Student: The target is Type I restriction enzyme specificity protein MPN_089, from Bacteria.
Target sequence: MHTFIKNLLNEQSVEWKTLGEVAELKRGRVMSKEYLADNKGNYPVYSSQTANNGEIGKINTFDFEGEFVTWTTDGANAGTVFYRNGKFSITNVCGLIILNNNNQLNYKFIYHWLCIEAKKYVYSGMGNPKLMSNQMEKVKIPIPPLEIQQKIAQILDAFTAVTAELTAELT
Starting binder: MRKVRRALRIVRRYERELQEIIEIFEREGIPRAARHLKGRLEILGKIAYAVENGDKPEAKELVKELEEI

Predicted starting complex, target first:
Amino acid sequence: MHTFIKNLLNEQSVEWKTLGEVAELKRGRVMSKEYLADNKGNYPVYSSQTANNGEIGKINTFDFEGEFVTWTTDGANAGTVFYRNGKFSITNVCGLIILNNNNQLNYKFIYHWLCIEAKKYVYSGMGNPKLMSNQMEKVKIPIPPLEIQQKIAQILDAFTAVTAELTAELT
Amino acid sequence: MRKVRRALRIVRRYERELQEIIEIFEREGIPRAARHLKGRLEILGKIAYAVENGDKPEAKELVKELEEI
């Protein structure tokens, strides 16, 4: 019986925490069209759109470097989550998730979990959906052992790649 | 079709482990995440069946369905 995951969890329940308990949530800064035009460069700026992987332009500086997860806070596609690894900036309608302890939680695992769960928390007022930091921090996150998180992320990355390949070949 | 069949073999390779993840999500009281993953796996199985039987129109429609979830 192939019971790796079951054996690991057989003796213990999975601990649960809110995203706010395990991560710092930040928003970006206001960046006007003029600012982007005046500061053109090679580092992406992410905002609230989902087109073009969320990128609205590129500037000559970066506010963040490394592995993160971002989400769109406003608009018809509010609650869209992206995995980021590189040098970039975000606007004030884009949120950034900074995990408190990379030995507790894996960024790819959080990315996949939020892809499934984040939109449940979107507030849909008078036609302007929003997922604000004070709502996003309430998302419940399972904390299985890191080795299990890495395995889950590996499998879900593989299924994402399969979907892309099938789309490319069959449509 | 070689690329399609290779992609579908990757699904079969991980199918058992994904089913274990789904069972954990159900046990921990997160049926929405479990249902989402079950749905993806079910559609992928249907695509594999359609490809095996040479039913390209059905496989194409199922890929569109998979993209929407």
Structures and outcomes alike are computational predictions here; no assay has measured any of this binding. First mutation: I30M. I30 sits in the loop between the binder's first two helices, against the target's W16 and W113. I'm worried I30M might wreck binding. Should I be?

Tutor: Yes, binding is predicted to worsen, so the starting design remains the working design. M30 makes no lasting contact with the target, and the whole binder shifts. Methionine is more flexible than isoleucine, which may make it harder to hold against the two tryptophans.

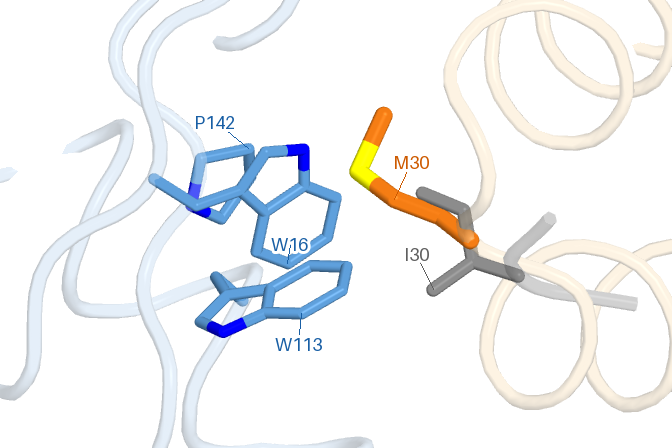
Close-up of I30M, with the old side chain gray, the new one orange and the target's W16, W113 and P142 blue. The close-ups each come from a single predicted structure, whose polar contacts are dashed; the text follows the consensus of the predictions, so the two can differ.

Student: Next is E17K, in the first helix. E17 forms a salt bridge with the target's K151 and rests on I155. Would this variant bind the target weaker than the working design, or stronger?

Tutor: Weaker, most likely, by the prediction. The mutation is dropped. The binder docks differently and K17 finds no stable partner on the target. A likely reason is charge: lysine would repel K151 where glutamate attracted it.

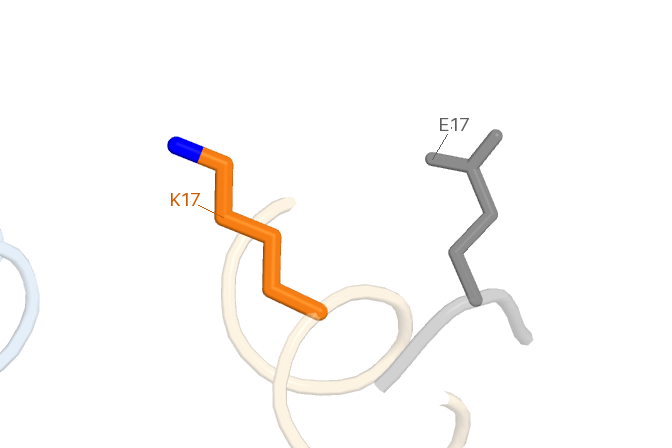
Close-up of E17K, with the old binder laid onto the new pose and no target residue close enough to be drawn.

Student: Should I prioritize I10R when choosing which binders to make? I10 is in the first helix, against the target's V162.

Tutor: No, deprioritize it; predicted binding falls, and I10 stays. R10 only grazes V162. Elsewhere, the binder's Y14 loses its contact with F159, and R32 loses its salt bridge with E117. A charged side chain is probably a poor match for a nonpolar valine.

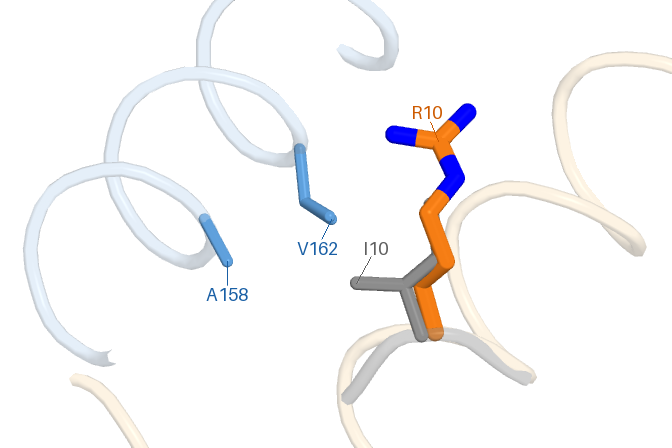
Close-up of I10R beside the target's A158 and V162.

Student: Now F25Q, near the end of the first helix. F25 packs against the target's W113. Does the mutation reduce the binder's affinity for the target?

Tutor: Yes, predicted affinity seems to decrease, so F25 is kept. The model gives no reliable placement for this variant, so its new contacts can't be read. Swapping an aromatic ring for a polar side chain beside a tryptophan plausibly costs nonpolar contact.

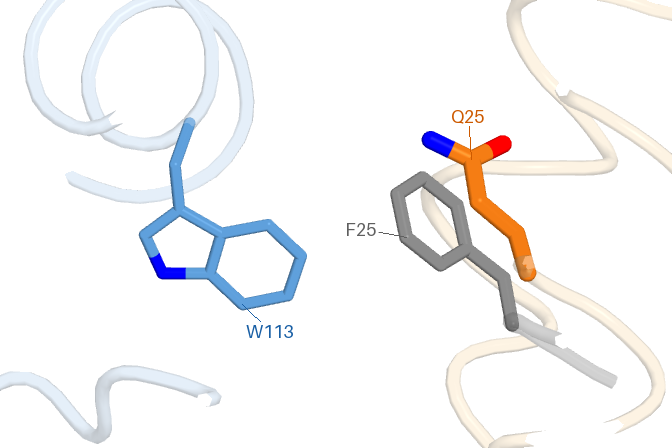
Close-up of F25Q beside the target's W113.

Student: Would you be able to tell me whether R16E damages the interface? R16 is in the first helix and only brushes the target's M1 and H2.

Tutor: No damage is expected: predicted binding is about the same. With no gain, the working design stays unchanged. E16 now rests on M1. The old side chain had little contact to lose, which may be why even a reversal of charge matters so little.

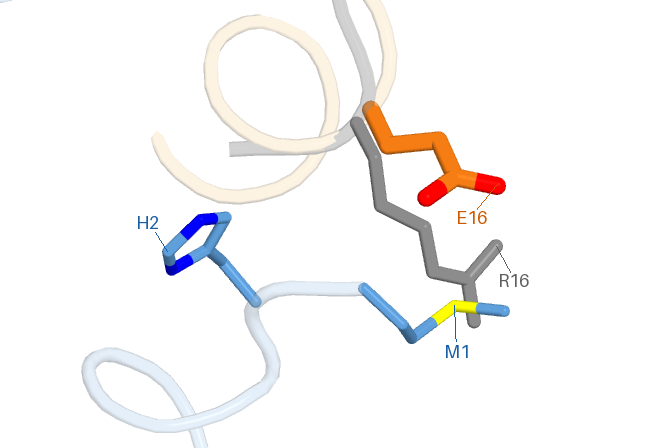
Close-up of R16E beside the target's M1 and H2.

Student: Characterise the effect of E23A on binding to the target. E23, also in the first helix, forms a salt bridge with the target's K6.

Tutor: Unfavourable: predicted binding suffers, and E23 remains. A23 touches nothing steadily, and the binder shifts, with V4 giving up its contacts with the target's L166, E169 and L170. Alanine has no charge to offer K6, which is probably part of the cost.

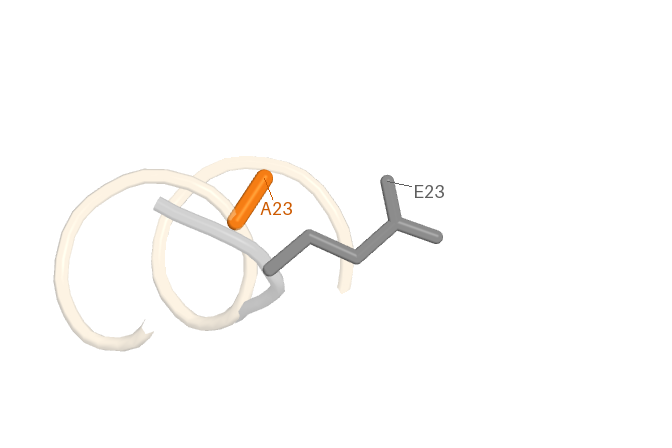
Close-up of E23A, with the old binder laid onto the new pose and no target residue close enough to be drawn.

Student: L44I looks gentle. L44 is in the second helix, against the target's F159. Should I be worried that it might wreck binding?

Tutor: Yes, binding is predicted to worsen, so L44 stays. The variant's placement is too uncertain to show what I44 touches. The two side chains are equally greasy and equal in size, differing only in branching, and the contacts don't explain the loss.

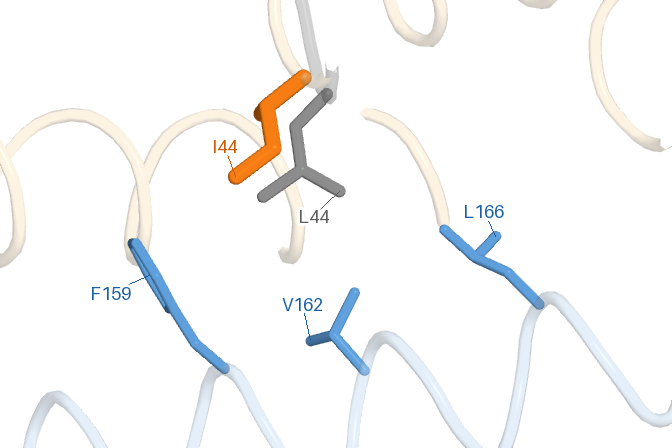
Close-up of L44I, with the variant laid onto the earlier design's pose beside the target's F159, V162 and L166.

Student: Then two mutations together, R27I and R40S. R27, in the first helix, barely reaches the target's L9; R40, in the second, hydrogen-bonds to T163. Would the variant bind weaker than the working design, or stronger?

Tutor: Much weaker, most likely, by the prediction. Neither mutation is kept. Again there is no trustworthy pose, so the blame can't be divided between them. One possibility is that serine is too short to replace arginine's reach to T163.

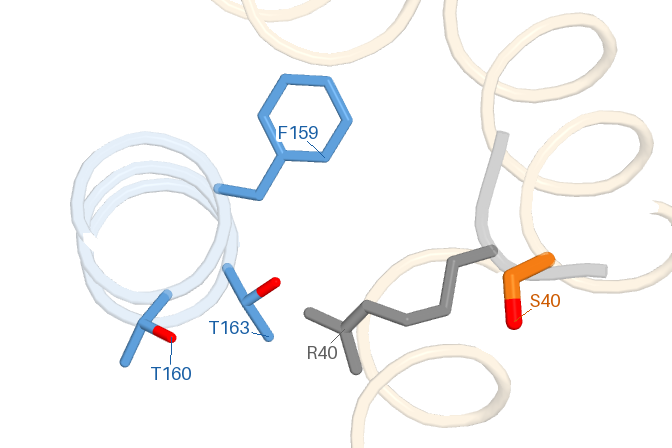
Close-up of R40S, with the variant laid onto the earlier design's pose beside the target's F159, T160 and T163.

Student: Should I prioritize P31Y? P31 opens the second helix and has no steady contact with the target.

Tutor: Yes, prioritize it; predicted binding rises, and P31Y joins the working design. Yet Y31 has no steady contact with the target either, so the contacts don't explain the gain.

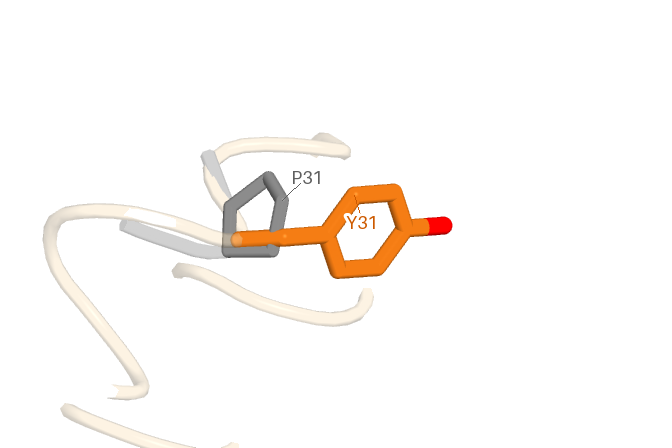
Close-up of P31Y, with no target residue close enough to be drawn.

Student: With Y31 in place, consider K60L in the third helix. K60 just grazes the target's L170. Does the mutation reduce affinity?

Tutor: Yes, predicted affinity seems to drop sharply, so K60 stays. L60 actually gains contact, packing on T167, L170 and T171. But the binder shifts: V4 leaves L166, E169 and L170, while R6 forms a salt bridge with E169. These contacts don't settle why the result is so poor; they do show that more local contact needn't mean better predicted binding.

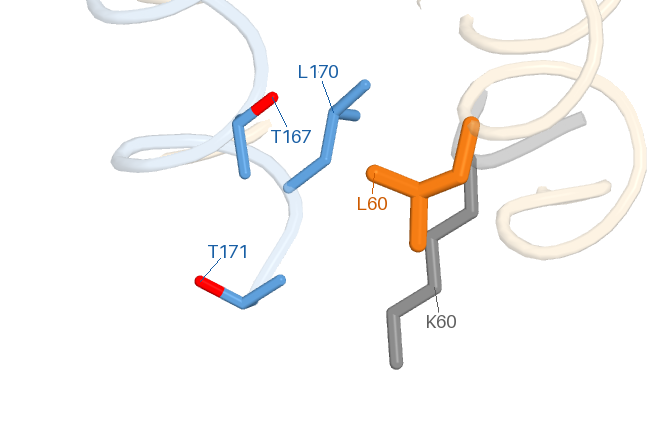
Close-up of K60L beside the target's T167, L170 and T171.

Student: Another pair: A33L in the second helix and K56R in the third. A33 lightly touches the target's I116 and E117; K56 has no steady contact. Does this pair damage the interface?

Tutor: No, binding likely holds at about the same predicted level, and the pair is not carried forward. L33 packs on W113 and R56 grazes E169 and L170. Meanwhile the binder's F25 trades W113 for I148, and L37 loses I116. Perhaps the gains and losses cancel out.

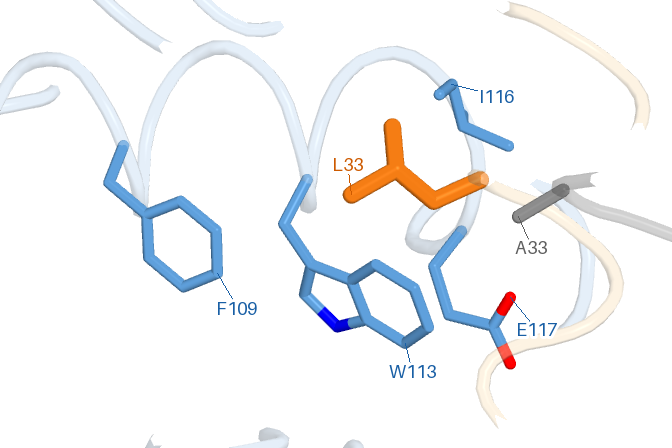
Close-up of A33L beside the target's F109, W113, I116 and E117.

Student: Back to position 17, this time with E17N. E17 still has its salt bridge with the target's K151 and its contact with I155. Characterise the effect.

Tutor: Strongly unfavourable: predicted binding suffers badly, and E17 stays. N17 keeps I155 but loses the salt bridge, and the binder shifts. Asparagine is polar but uncharged, so it can't replace glutamate's attraction to K151. That fits the lysine result too.

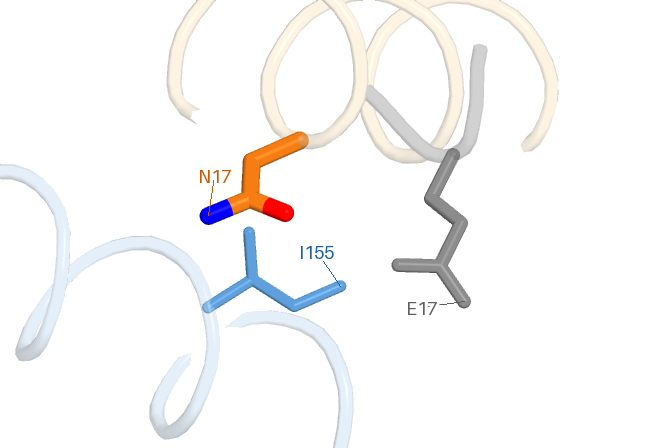
Close-up of E17N, with the old binder laid onto the new pose beside the target's I155.

Student: Now I21A with R27K, both in the first helix. I21 packs on the target's I152, and R27 barely meets L9. I'm worried that trimming I21 might wreck binding. Should I be?

Tutor: No, the pair is predicted to enhance it, and both mutations enter the working design. A21 packs on I155, while K27 has no steady contact. The binder shifts: V4 leaves L166, E169 and L170, and R6 gains a salt bridge with E169. The smaller alanine may let the helix sit differently, but nothing here separates the two mutations.

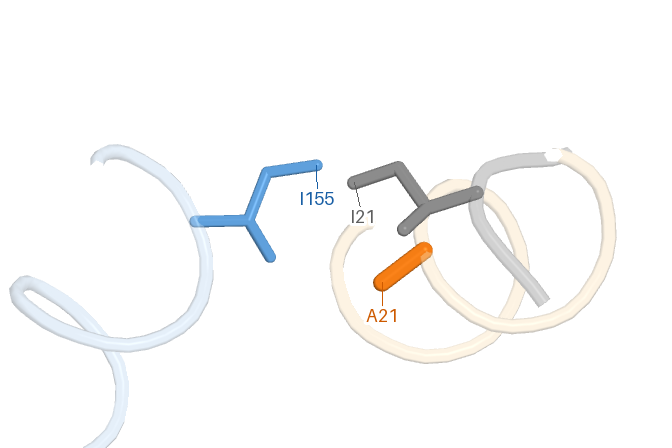
Close-up of I21A, with the old binder laid onto the new pose beside the target's I155.

Student: In that new position, I30 packs on the target's V14, W16, W113 and P142. Would I30F bind weaker than the working design, or stronger?

Tutor: Much weaker, most likely, by the prediction; I30 stays. F30 leaves all four residues for L8, E11, Q12 and I148. The binder shifts again, and its Y14 loses a hydrogen bond to E165. The bulkier ring may simply not fit where isoleucine did.

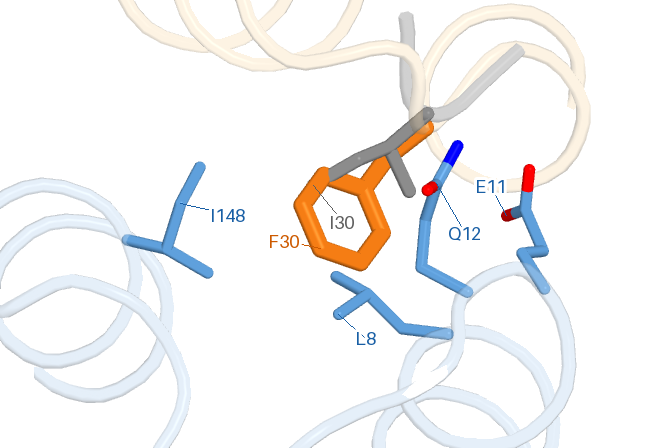
Close-up of I30F, with the old binder laid onto the new pose beside the target's L8, E11, Q12 and I148.

Student: Should I prioritize L18Q plus R40E? L18, in the first helix, and R40, in the second, both pack on the target's F159.

Tutor: No, deprioritize the pair; predicted binding falls steeply, and neither is adopted. Q18 barely touches I155, while E40 still packs on F159. The binder shifts, and Y14 again loses its hydrogen bond to E165. Polar glutamine is probably a poor partner for F159, though the two mutations can't be judged separately.

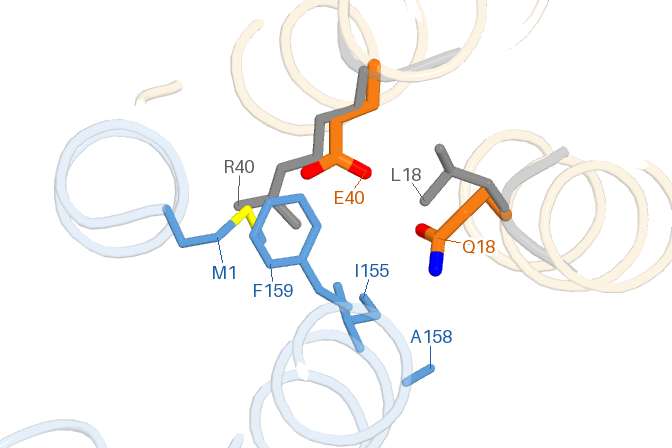
Close-up of R40E and L18Q, with the old binder laid onto the new pose beside the target's M1, I155, A158 and F159.

Student: Next is E28Y, at the end of the first helix. E28 packs on the target's P144 and I148. Does the mutation reduce affinity?

Tutor: No, predicted affinity seems to increase, and E28Y is carried forward. Y28 reaches Q12, V14, P144, P145 and I148. Next to it, K27 now packs on Q12 and joins it by a backbone-to-backbone hydrogen bond. A large aromatic side chain likely covers this mostly nonpolar patch better than glutamate can.

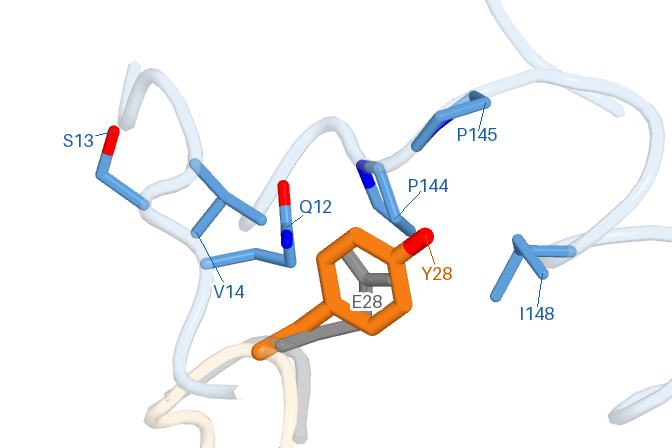
Close-up of E28Y beside the target's Q12, S13, V14, P144, P145 and I148.

Student: What about R2E with K56R? R2, in the first helix, has no steady contact; K56, in the third, just touches the target's L170. Would the pair damage the interface?

Tutor: No, binding likely holds at about the same predicted level, so the working design is unchanged. E2 still touches nothing steadily. R56 packs on L170 and its side chain hydrogen-bonds to that residue's backbone. Those added contacts apparently count for little here.

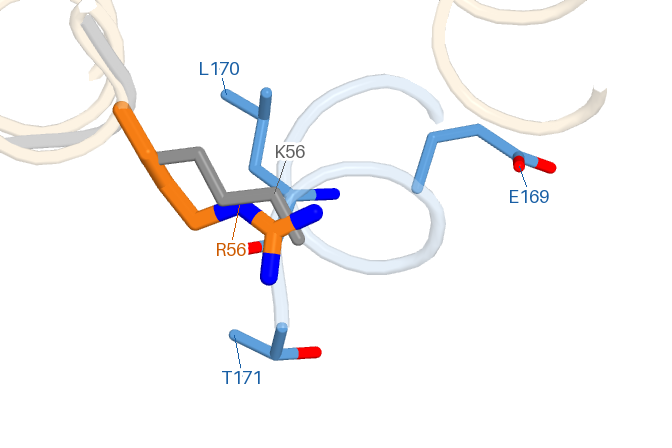
Close-up of K56R beside the target's E169, L170 and T171.

Student: And A33L by itself? A33 now packs on the target's W113. Characterise the effect.

Tutor: Strongly unfavourable: predicted binding suffers badly, and A33 stays. L33 packs on both W113 and I116, but the binder's L66 loses V162. Leucine's extra bulk may be too much for this spot now. Earlier, paired with K56R, it was neutral, but the binder then sat differently on the target.

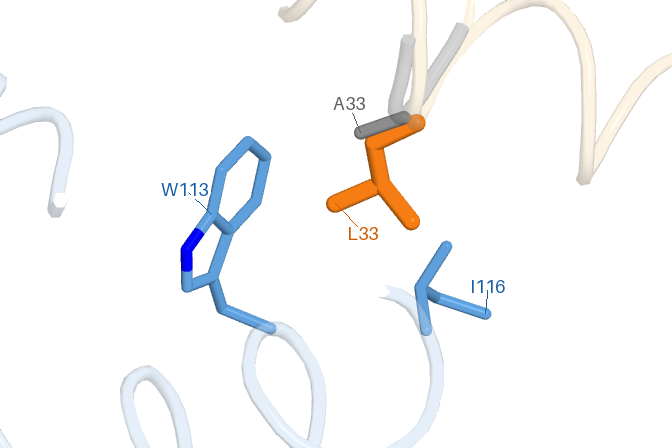
Close-up of A33L beside the target's W113 and I116.

Student: So which design is the overall best?

Tutor: The working design as it now stands, carrying P31Y, I21A, R27K and E28Y. It is predicted to bind far better than the starting design.
Final binder: MRKVRRALRIVRRYERELQEAIEIFEKYGIYRAARHLKGRLEILGKIAYAVENGDKPEAKELVKELEEI

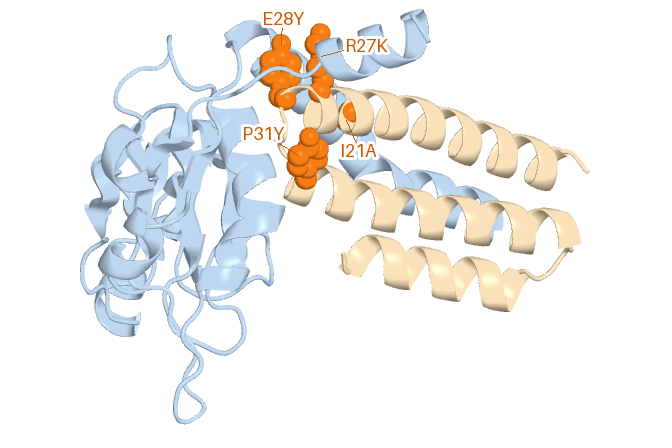
The whole final complex, with the target pale blue, the binder pale orange and the side chains that differ from the start shown as orange spheres.

Student: What does this target want from a binder?

Tutor: The predictions favor a nonpolar core with charges placed around it. At the core is the target's F159, which meets the binder's Y14, L18, R40, L44 and L66. Leucine is favored at 44, where even isoleucine is predicted to do worse. It also looks the safer choice at 18, though glutamine was tried there only alongside R40E. Arginine at 40 is worth keeping, with similar doubt: both replacements came with a second mutation.

Near the target's W16, W113 and P142, position 30 favors isoleucine over methionine or phenylalanine. Position 33 favors a small alanine, at least in the final arrangement. Position 28 favors a broad aromatic such as tyrosine, over V14, P144, P145 and I148. Positions 10 and 25 favor nonpolar side chains over the arginine and glutamine tried there.

Charges should complement the target. In the final design, R6 pairs with E169, R13 with E165, R32 with E117, and E20 with K151. E17 and E23 mattered in earlier arrangements, opposite K151 and K6; neither was retested in the final one.

Two gains resist a simple contact rule: P31Y touches nothing steadily, and I21A was tested only with R27K. Positions 2, 16 and 56 seem to offer little leverage.

What to avoid, on these predictions, is a polar or charged side chain facing the nonpolar core, a charge that matches its target neighbor, and extra bulk where the fit is already close. Nor is added contact a goal in itself: K60L and the later A33L both gained some, and both are predicted to bind far worse.